# A nanobody against a DUF1878 family protein

The target is a DUF1878 family protein from Bacillaceae.

Target sequence: MDEEWRERIERLEFHQKLLMELIEEKHPFYRLIIKRKITEKEMSKLYSLCAVLERKLAEERKQGMVYHGELLDEFIGELNPKLNPEETIMALKKQGLYIDLVTVLQDRIRERRIGGND

Starting nanobody, numbered sequentially along the chain: QVQLVETGGGSVQAGDSLTLSCAASERPLSKYNIGWYRQVPGKEREPVAALRGIRDTANYADSVEGRFTISRDNAKNTMYLRMSSLKPEDTAVYYCAAVPKDDTSFDMKYWGQGTQVTVSS

This is the structural model for those sequences.
Amino acid sequence: MDEEWRERIERLEFHQKLLMELIEEKHPFYRLIIKRKITEKEMSKLYSLCAVLERKLAEERKQGMVYHGELLDEFIGELNPKLNPEETIMALKKQGLYIDLVTVLQDRIRERRIGGND
Amino acid sequence: QVQLVETGGGSVQAGDSLTLSCAASERPLSKYNIGWYRQVPGKEREPVAALRGIRDTANYADSVEGRFTISRDNAKNTMYLRMSSLKPEDTAVYYCAAVPKDDTSFDMKYWGQGTQVTVSS
Repeated sequence: MDEEWRERIERLEFHQKLLMELIEEKHPFYRLIIKRKITEKEMSKLYSLCAVLERKLAEERKQGMVYHGELLDEFIGELNPKLNPEETIMALKKQGLYIDLVTVLQDRIRERRIGGND
Repeated sequence: QVQLVETGGGSVQAGDSLTLSCAASERPLSKYNIGWYRQVPGKEREPVAALRGIRDTANYADSVEGRFTISRDNAKNTMYLRMSSLKPEDTAVYYCAAVPKDDTSFDMKYWGQGTQVTVSS
């Protein structure tokens, strides 16, 4: 690796930092992806997971289910270990991605937090 | 207040295998989401593998997928990281970590002291 390549990477990283300061609260999911150094392949896997869970949610509703507790467990288990489940759910929701799914998942986390009593 | 102690680190050559162990005490590990992390000096600690959820779903960082396996033996109250096809870039201090499965923050709370893994060319 020569010096010119290293300098290019350092410049790109500096410009990335400046761009992050310019990004207000409008793209919290992309901000999280950059902060956690999620690669394109890893991001694609996350989108695939969310798409699978959205299909499962639709099927569960068709069958009359309202709880959907297994969806949260699957999300927690399959999520890339670089990402925190609740932080990711909140970021997706705030950016308007997979809204129906992430609202259900968020509700399950809140119920787990309240129902931990007793 | 689970307490975690790693063992099994050492020096090996590229292509070798190594298994790390993390013994837990004070609490049953079966009630925890667990994981392995690693850290190279001067860099942030990064996740390597996790075993999470009621079904103990295994998930891996892309850099180790297919080469590393996380597991748990509840009878021995111990978690493991089996590492195969080791590369020099796997050189790091490895930490085991745990958080109760019912914890709603999902952040690892309990950490071992770390064990060094060194992989030579």

All structures and binding effects here come from computation, not from experiment.

## Positions in CDR2 and CDR1

Q: In trial 1, the nanobody's Thr57, in CDR2, rests against the target's Gly77 and Glu78. What does T57R do?

A: Predicted binding is stronger, and the mutation enters the parent sequence, on which later trials build. Arg57 forms salt bridges with the target's Glu70, Asp73 and Glu78 and lies along Glu74 and Gly77. A longer polar side chain probably reaches acidic groups that threonine cannot.

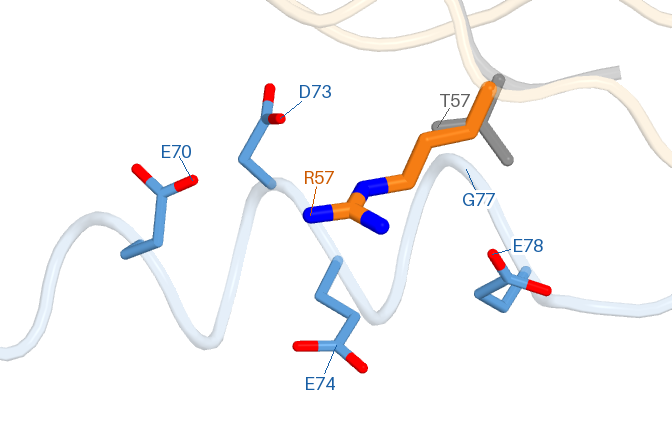
T57R near the target's Glu70, Asp73, Glu74, Gly77 and Glu78, with the old side chain gray, the new one orange and target residues blue. The close-ups each come from a single predicted structure, whose polar contacts are dashed; a bond that most other predictions lack is treated as absent in the text.

Q: Trial 2 makes I34L in CDR1, where Ile34 has no lasting contact with the target. How does the design fare?

A: It has stronger predicted binding, so Leu34 is kept. Leucine makes no steady contact either. Elsewhere, the nanobody's Thr104 meets the target's Ile109, while its Arg55 and Arg57 each lose an interaction with the target's Glu70. These shifts do not clearly explain the gain, which may be indirect.

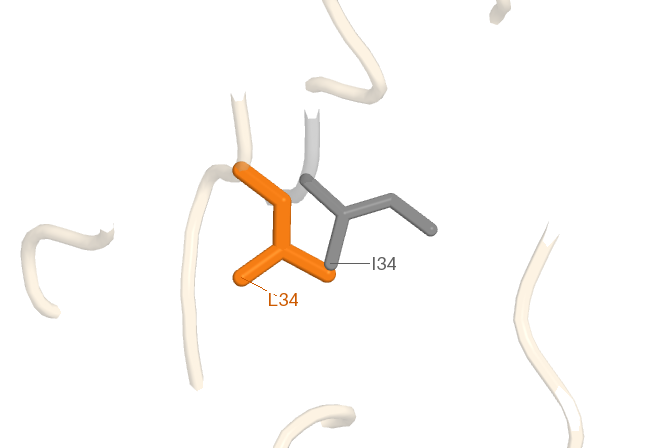
I34L, with no target residue near enough to be drawn.

Q: The nanobody's Arg57 lies along the target's Glu74, Gly77 and Glu78. What follows from R57N in trial 3?

A: Predicted binding is about the same, and the parent sequence stands. Asn57 touches Gly77 and hydrogen-bonds to Glu78, while neighboring CDR2 contacts rearrange. A neutral hydrogen-bond donor apparently serves as well as a positive charge here.

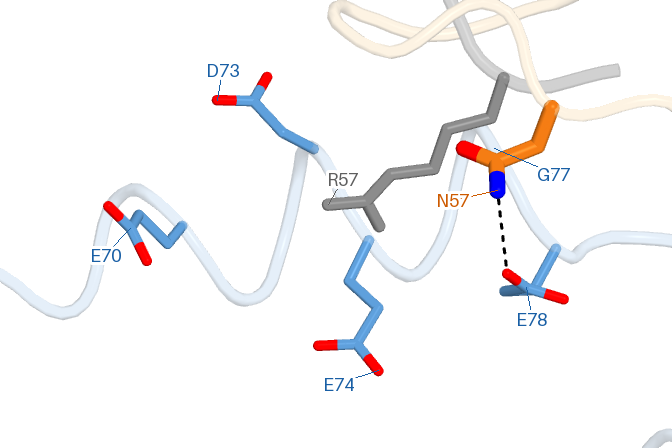
R57N beside the target's Asp73, Glu74, Gly77 and Glu78.

## Contacts from CDR3 and CDR2

Q: Trial 4 tests F106E in CDR3, where Phe106 sits among the target's Ile76, Pro85, Glu86 and Ile109. What happens?

A: Predicted binding is far weaker, and Phe106 stays. Glu106 gains a salt bridge with the target's Arg112, but of the old partners it retains only Pro85. The ion pair probably cannot make up for removing a ring from a largely hydrophobic patch.

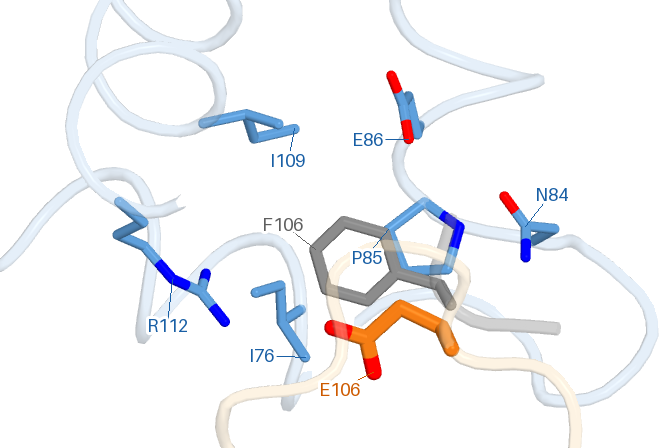
F106E among the target's Ile76, Pro85, Glu86, Ile109 and Arg112.

Q: Trial 5 combines I54K, R57T, P100D and D107P. In CDR2, Ile54 touches the target's Asp118 and hydrogen-bonds through its backbone to Asp73, while Arg57 lies along Glu74, Gly77 and Glu78. In CDR3, Pro100 has no steady partner, and Asp107 hydrogen-bonds to the target's Asn84. What is the result?

A: The set is dropped, with far weaker predicted binding. The complex cannot be modelled reliably, so the new contacts are unknown. Restoring Thr57 reverses an earlier gain, and proline could strain CDR3, but no mutation can be singled out.

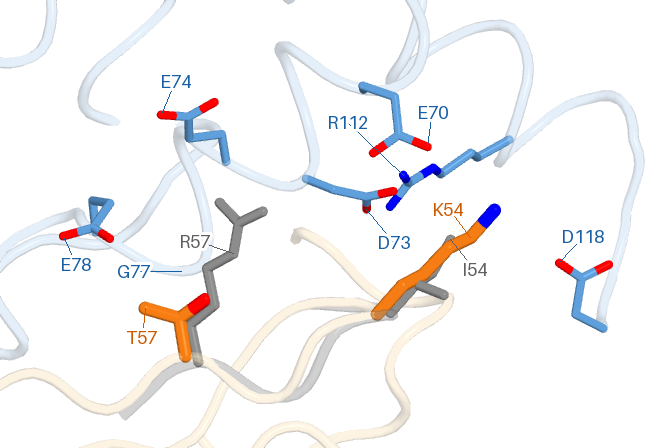
R57T and I54K, two of this trial's mutations, near the target's Asp73, Glu74, Glu78 and Asp118.

Q: Trial 6 makes I54H alone, replacing the residue that touches the target's Asp118 and bonds through its backbone to Asp73. Does it matter?

A: There is little change in predicted binding, and Ile54 remains. His54 keeps the backbone bond, leans on Asp73 and adds another hydrogen bond to it. That bond may only repay the cost of stripping water from the polar groups.

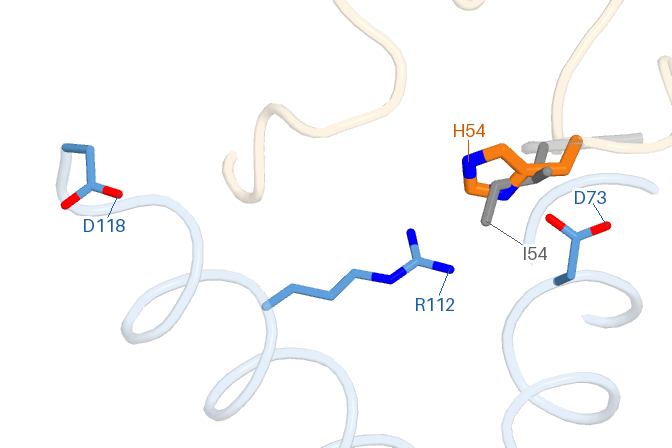
I54H with the target's Asp73, Arg112 and Asp118.

Q: Trial 7 brings together G53A, R57K, N59D and S105N. The nanobody's Gly53 grazes the target's Asp73 and Ile76, and its Arg57 lies along Glu74, Gly77 and Glu78. Its Asn59 touches Pro81 and hydrogen-bonds to the Glu78 backbone, while its Ser105 backbone bonds to Asn84. How do they fare together?

A: Predicted binding is much weaker, and none is kept. No trustworthy bound arrangement emerges. Asp59 might be repelled by the target's Glu78, or Ala53 might crowd the loop, but this trial cannot separate the causes.

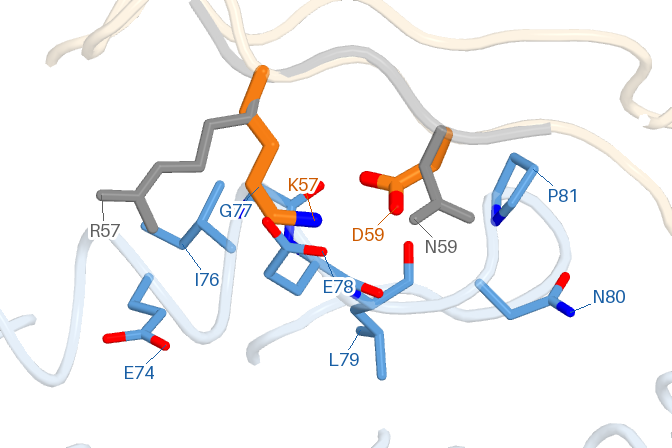
R57K and N59D, with the variant laid onto the earlier design's pose, near the target's Glu74, Gly77, Glu78 and Pro81.

Q: Trial 8 combines R57N, N59V, P100H and D107V. The nanobody's Arg57 lies along the target's Glu74, Gly77 and Glu78, and its Asn59 meets Pro81 and the Glu78 backbone. Its Pro100 has no lasting contact, and its Asp107 hydrogen-bonds to Asn84. What comes of this set?

A: Stronger predicted binding carries all four into the parent sequence. Asn57 hydrogen-bonds to the target's Glu78, and Val59 nestles against Glu78 and Pro81. His100 finds no steady partner, and Val107 only brushes Asn84.

Nearby, the nanobody's Ala50 meets Pro81, its Arg52 trades a backbone partner, Ile76, for Asn80, and its Ile54 rests on Asp73 without the backbone bond. Its Arg55 loses a salt bridge to Glu70. Nonpolar contact around Pro81 may help. R57N alone made little difference, which points to the other mutations or the combination, without crediting any one.

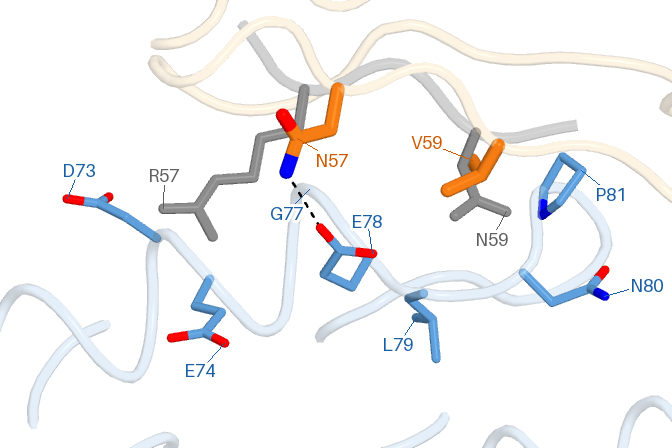
N59V and R57N beside the target's Gly77, Glu78, Asn80 and Pro81.

## Along CDR3

Q: The nanobody's Asp102 makes no steady contact with the target. What does D102E do in trial 9?

A: It leaves predicted binding essentially unchanged and is not adopted. Glu102 has no lasting partner either, so a slightly longer side chain of the same charge probably alters little.

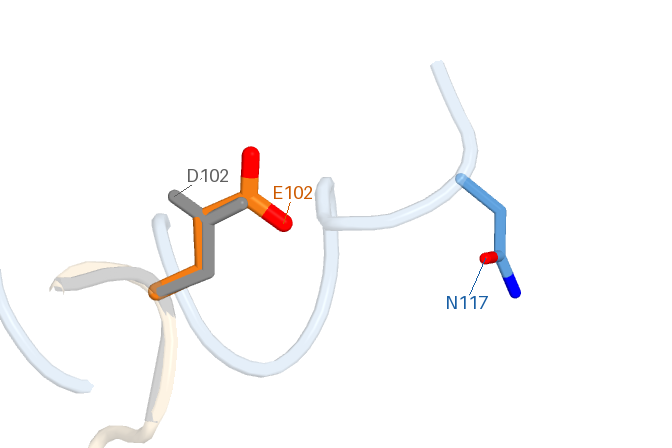
D102E near the target's Asn117.

Q: The nanobody's Thr104 lies against the target's Arg112 and Arg113, hydrogen-bonding to Arg113 through both backbone and side chain. What is the effect of T104I in trial 10?

A: Predicted binding becomes far weaker, so Thr104 stays. The variant cannot be placed on the target with confidence. Isoleucine branches like threonine but is larger and has no hydroxyl, suggesting that this spot needs the hydrogen bond, the small size or both.

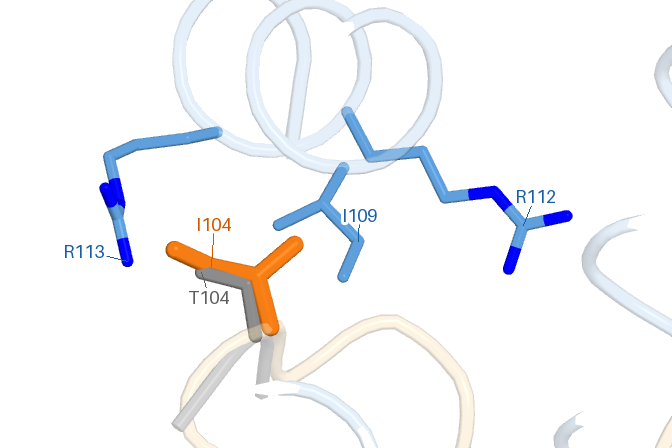
T104I with the target's Ile109, Arg112 and Arg113.

Q: Trial 11 tries S105T, where the backbone of Ser105 hydrogen-bonds to the target's Asn84. What changes?

A: Predicted binding holds about level, and the parent sequence keeps serine. Thr105 makes the same bond. Because that bond comes from the main chain, an added methyl group probably matters little.

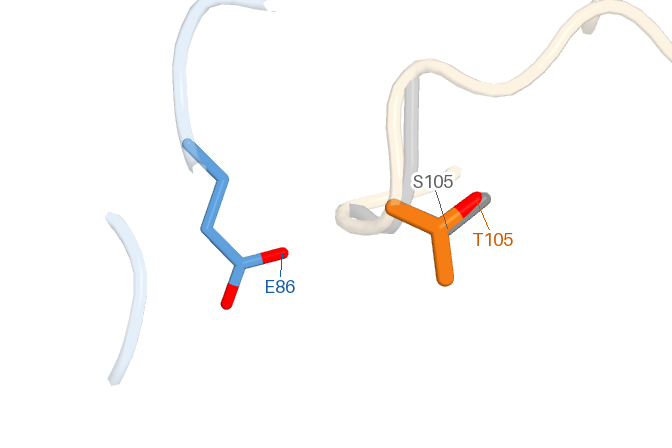
S105T near the target's Glu86.

Q: The nanobody's Phe106 contacts the target's Ile76, Pro85, Glu86 and Ile109, and its backbone bonds to Asn84. How does F106W compare in trial 12?

A: The two are about equal in predicted binding, and Phe106 is retained. Trp106 preserves all these contacts. Taken with the glutamate result, this suggests that the patch suits a hydrophobic ring but offers little extra for a larger one.

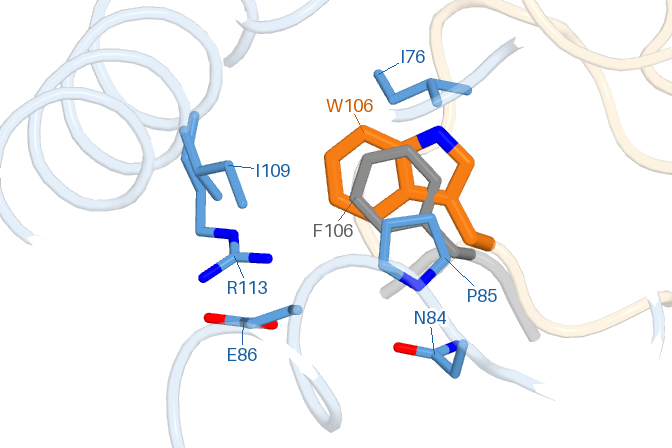
F106W among the target's Ile76, Asn84, Pro85, Glu86 and Ile109.

Q: Trial 13 reverses a charge with D102R, at a nanobody position with no steady target contact. What is the outcome?

A: Predicted binding is weaker, so Asp102 remains. Arg102 reaches the target's Asp118, and the nanobody's Asn57 picks up Gly77, neither of which explains the loss. Since aspartate and glutamate perform alike, negative charge may be preferable in a loop that passes the target's Arg112 and Arg113.

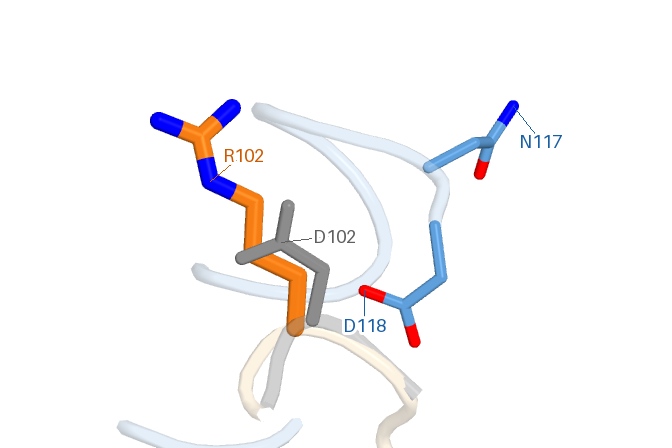
D102R near the target's Asn117 and Asp118.

## Around CDR2

Q: Trial 14 joins R52Y, I54P, T104I and S105F. The nanobody's Arg52 hydrogen-bonds to the backbone of the target's Leu79, Asn80 and Leu83, and its Ile54 rests on Asp73. Its Thr104 engages Arg112 and Arg113, and its Ser105 backbone bonds to Asn84. What happens?

A: With far weaker predicted binding and no dependable model of the complex, the set is discarded. T104I caused a large loss by itself and could be enough here, so little can be concluded about the others.

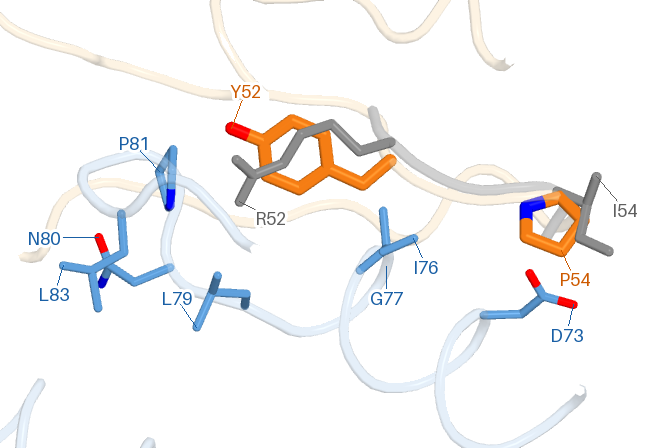
R52Y and I54P, with the variant laid onto the earlier design's pose, near the target's Asp73, Leu79, Asn80 and Leu83.

Q: Trial 15 makes only R52V, replacing the arginine that bonds to the backbone of the target's Leu79, Asn80 and Leu83. How does it fare?

A: Predicted binding is much weaker, and Arg52 stays. The variant's position on the target is uncertain. Arginine can donate hydrogen bonds to several backbone carbonyls at once, and short, nonpolar valine presumably leaves this target loop without an anchor.

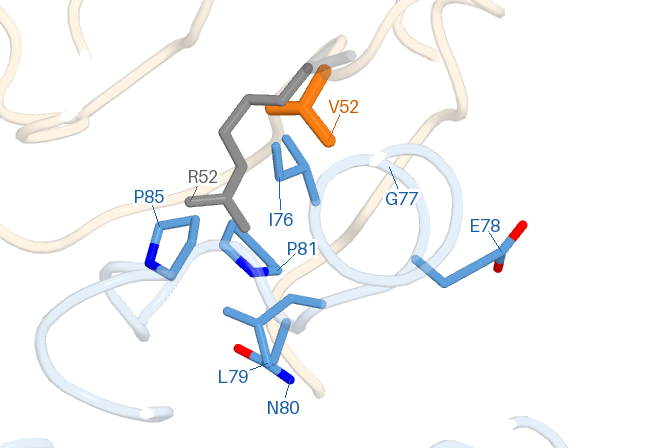
R52V, laid onto the earlier design's pose, beside the target's Ile76, Leu79, Asn80 and Pro81.

Q: Trial 16 combines I54L, N57L, D102E and V107L. The nanobody's Ile54 rests on the target's Asp73, and its Asn57 hydrogen-bonds to Glu78. Its Asp102 has no steady partner, and its Val107 skims Asn84. What is the net effect?

A: The result is weaker predicted binding, and the parent sequence stands. Leu54, Glu102 and Leu107 behave much like their predecessors, and the nanobody's Arg55 regains its salt bridge with the target's Glu70. Leu57 touches Glu78 but cannot hydrogen-bond to it. That is a plausible cause, though N57L is not tested alone.

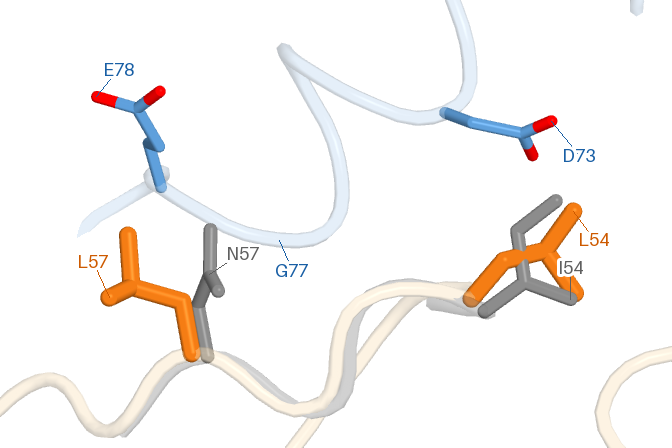
N57L and I54L with the target's Asp73, Gly77 and Glu78.

Q: In trial 17, R52G removes the side chain that bonds to the backbone of the target's Leu79, Asn80 and Leu83. What follows?

A: Far weaker predicted binding leaves Arg52 in place. No reliable complex is obtained. Glycine is unlikely to clash, so the loss it shares with valine probably reflects arginine's missing reach and hydrogen bonds.

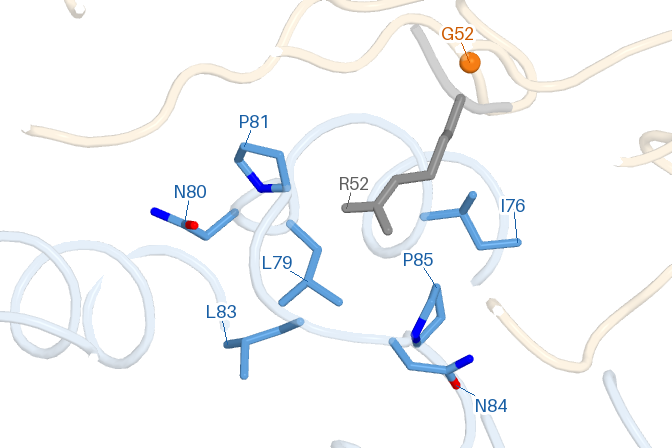
R52G, laid onto the earlier design's pose, near the target's Leu79, Asn80, Pro81 and Leu83.

Q: The nanobody's Asn57 leans on the target's Glu78 and hydrogen-bonds to it. What does N57T do in trial 18?

A: Predicted binding is weaker, and asparagine is kept. Thr57 touches only the target's Gly77. Its hydroxyl seems too close to the main chain to engage Glu78 as asparagine and arginine can.

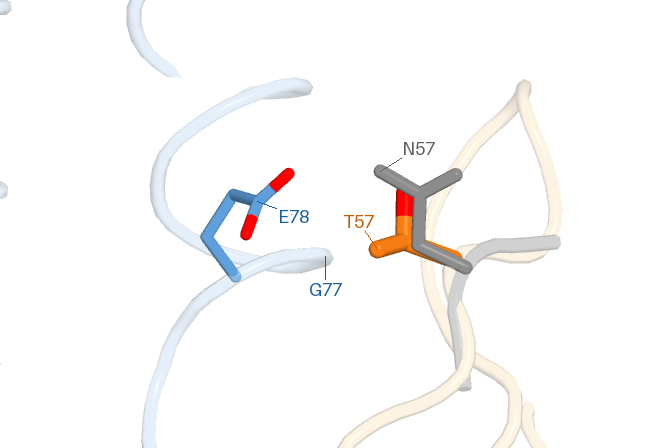
N57T beside the target's Gly77 and Glu78.

## The whole interface

The best design comes from trial 8 and differs from the start by I34L, T57N, N59V, P100H and D107V. Its interface is modelled with confidence, and its predicted binding is far stronger than the starting nanobody's.

Final sequence: QVQLVETGGGSVQAGDSLTLSCAASERPLSKYNLGWYRQVPGKEREPVAALRGIRDNAVYADSVEGRFTISRDNAKNTMYLRMSSLKPEDTAVYYCAAVHKDDTSFVMKYWGQGTQVTVSS

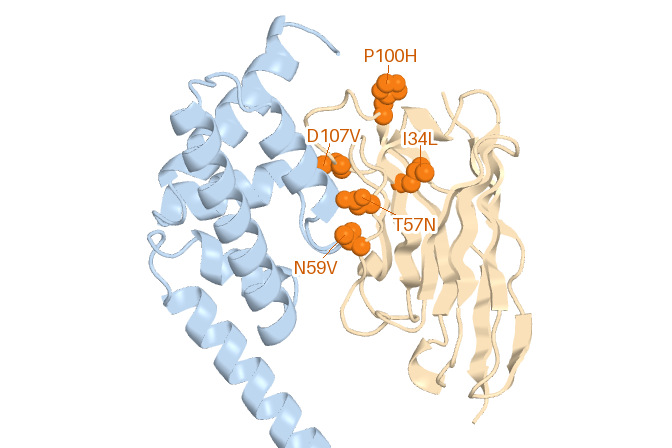
The final complex, with the target pale blue, the nanobody pale orange and side chains that differ from the start as orange spheres.

The predictions favor a nanobody with arginine at 52 to hold the backbone of the target's 79–83 loop, threonine at 104 to hydrogen-bond to Arg113, and an aromatic ring at 106 against Ile76, Pro85 and Ile109. Position 57 suits a hydrogen-bond donor long enough to reach the target's Glu78, such as asparagine or arginine.

Around the target's Pro81, the favored design places Pro47, Ala50 and Val59, though valine's benefit is seen only in combination. Its framework Asp62 and Glu65 pair with the target's Lys45 and remain untested. Leucine is favored at 34, for unclear reasons. There is room for histidine at 54, glutamate at 102 and threonine at 105.

The predictions argue against valine or glycine at 52, threonine at 57, arginine at 102, isoleucine at 104 and glutamate at 106, where even a new salt bridge does not replace the ring.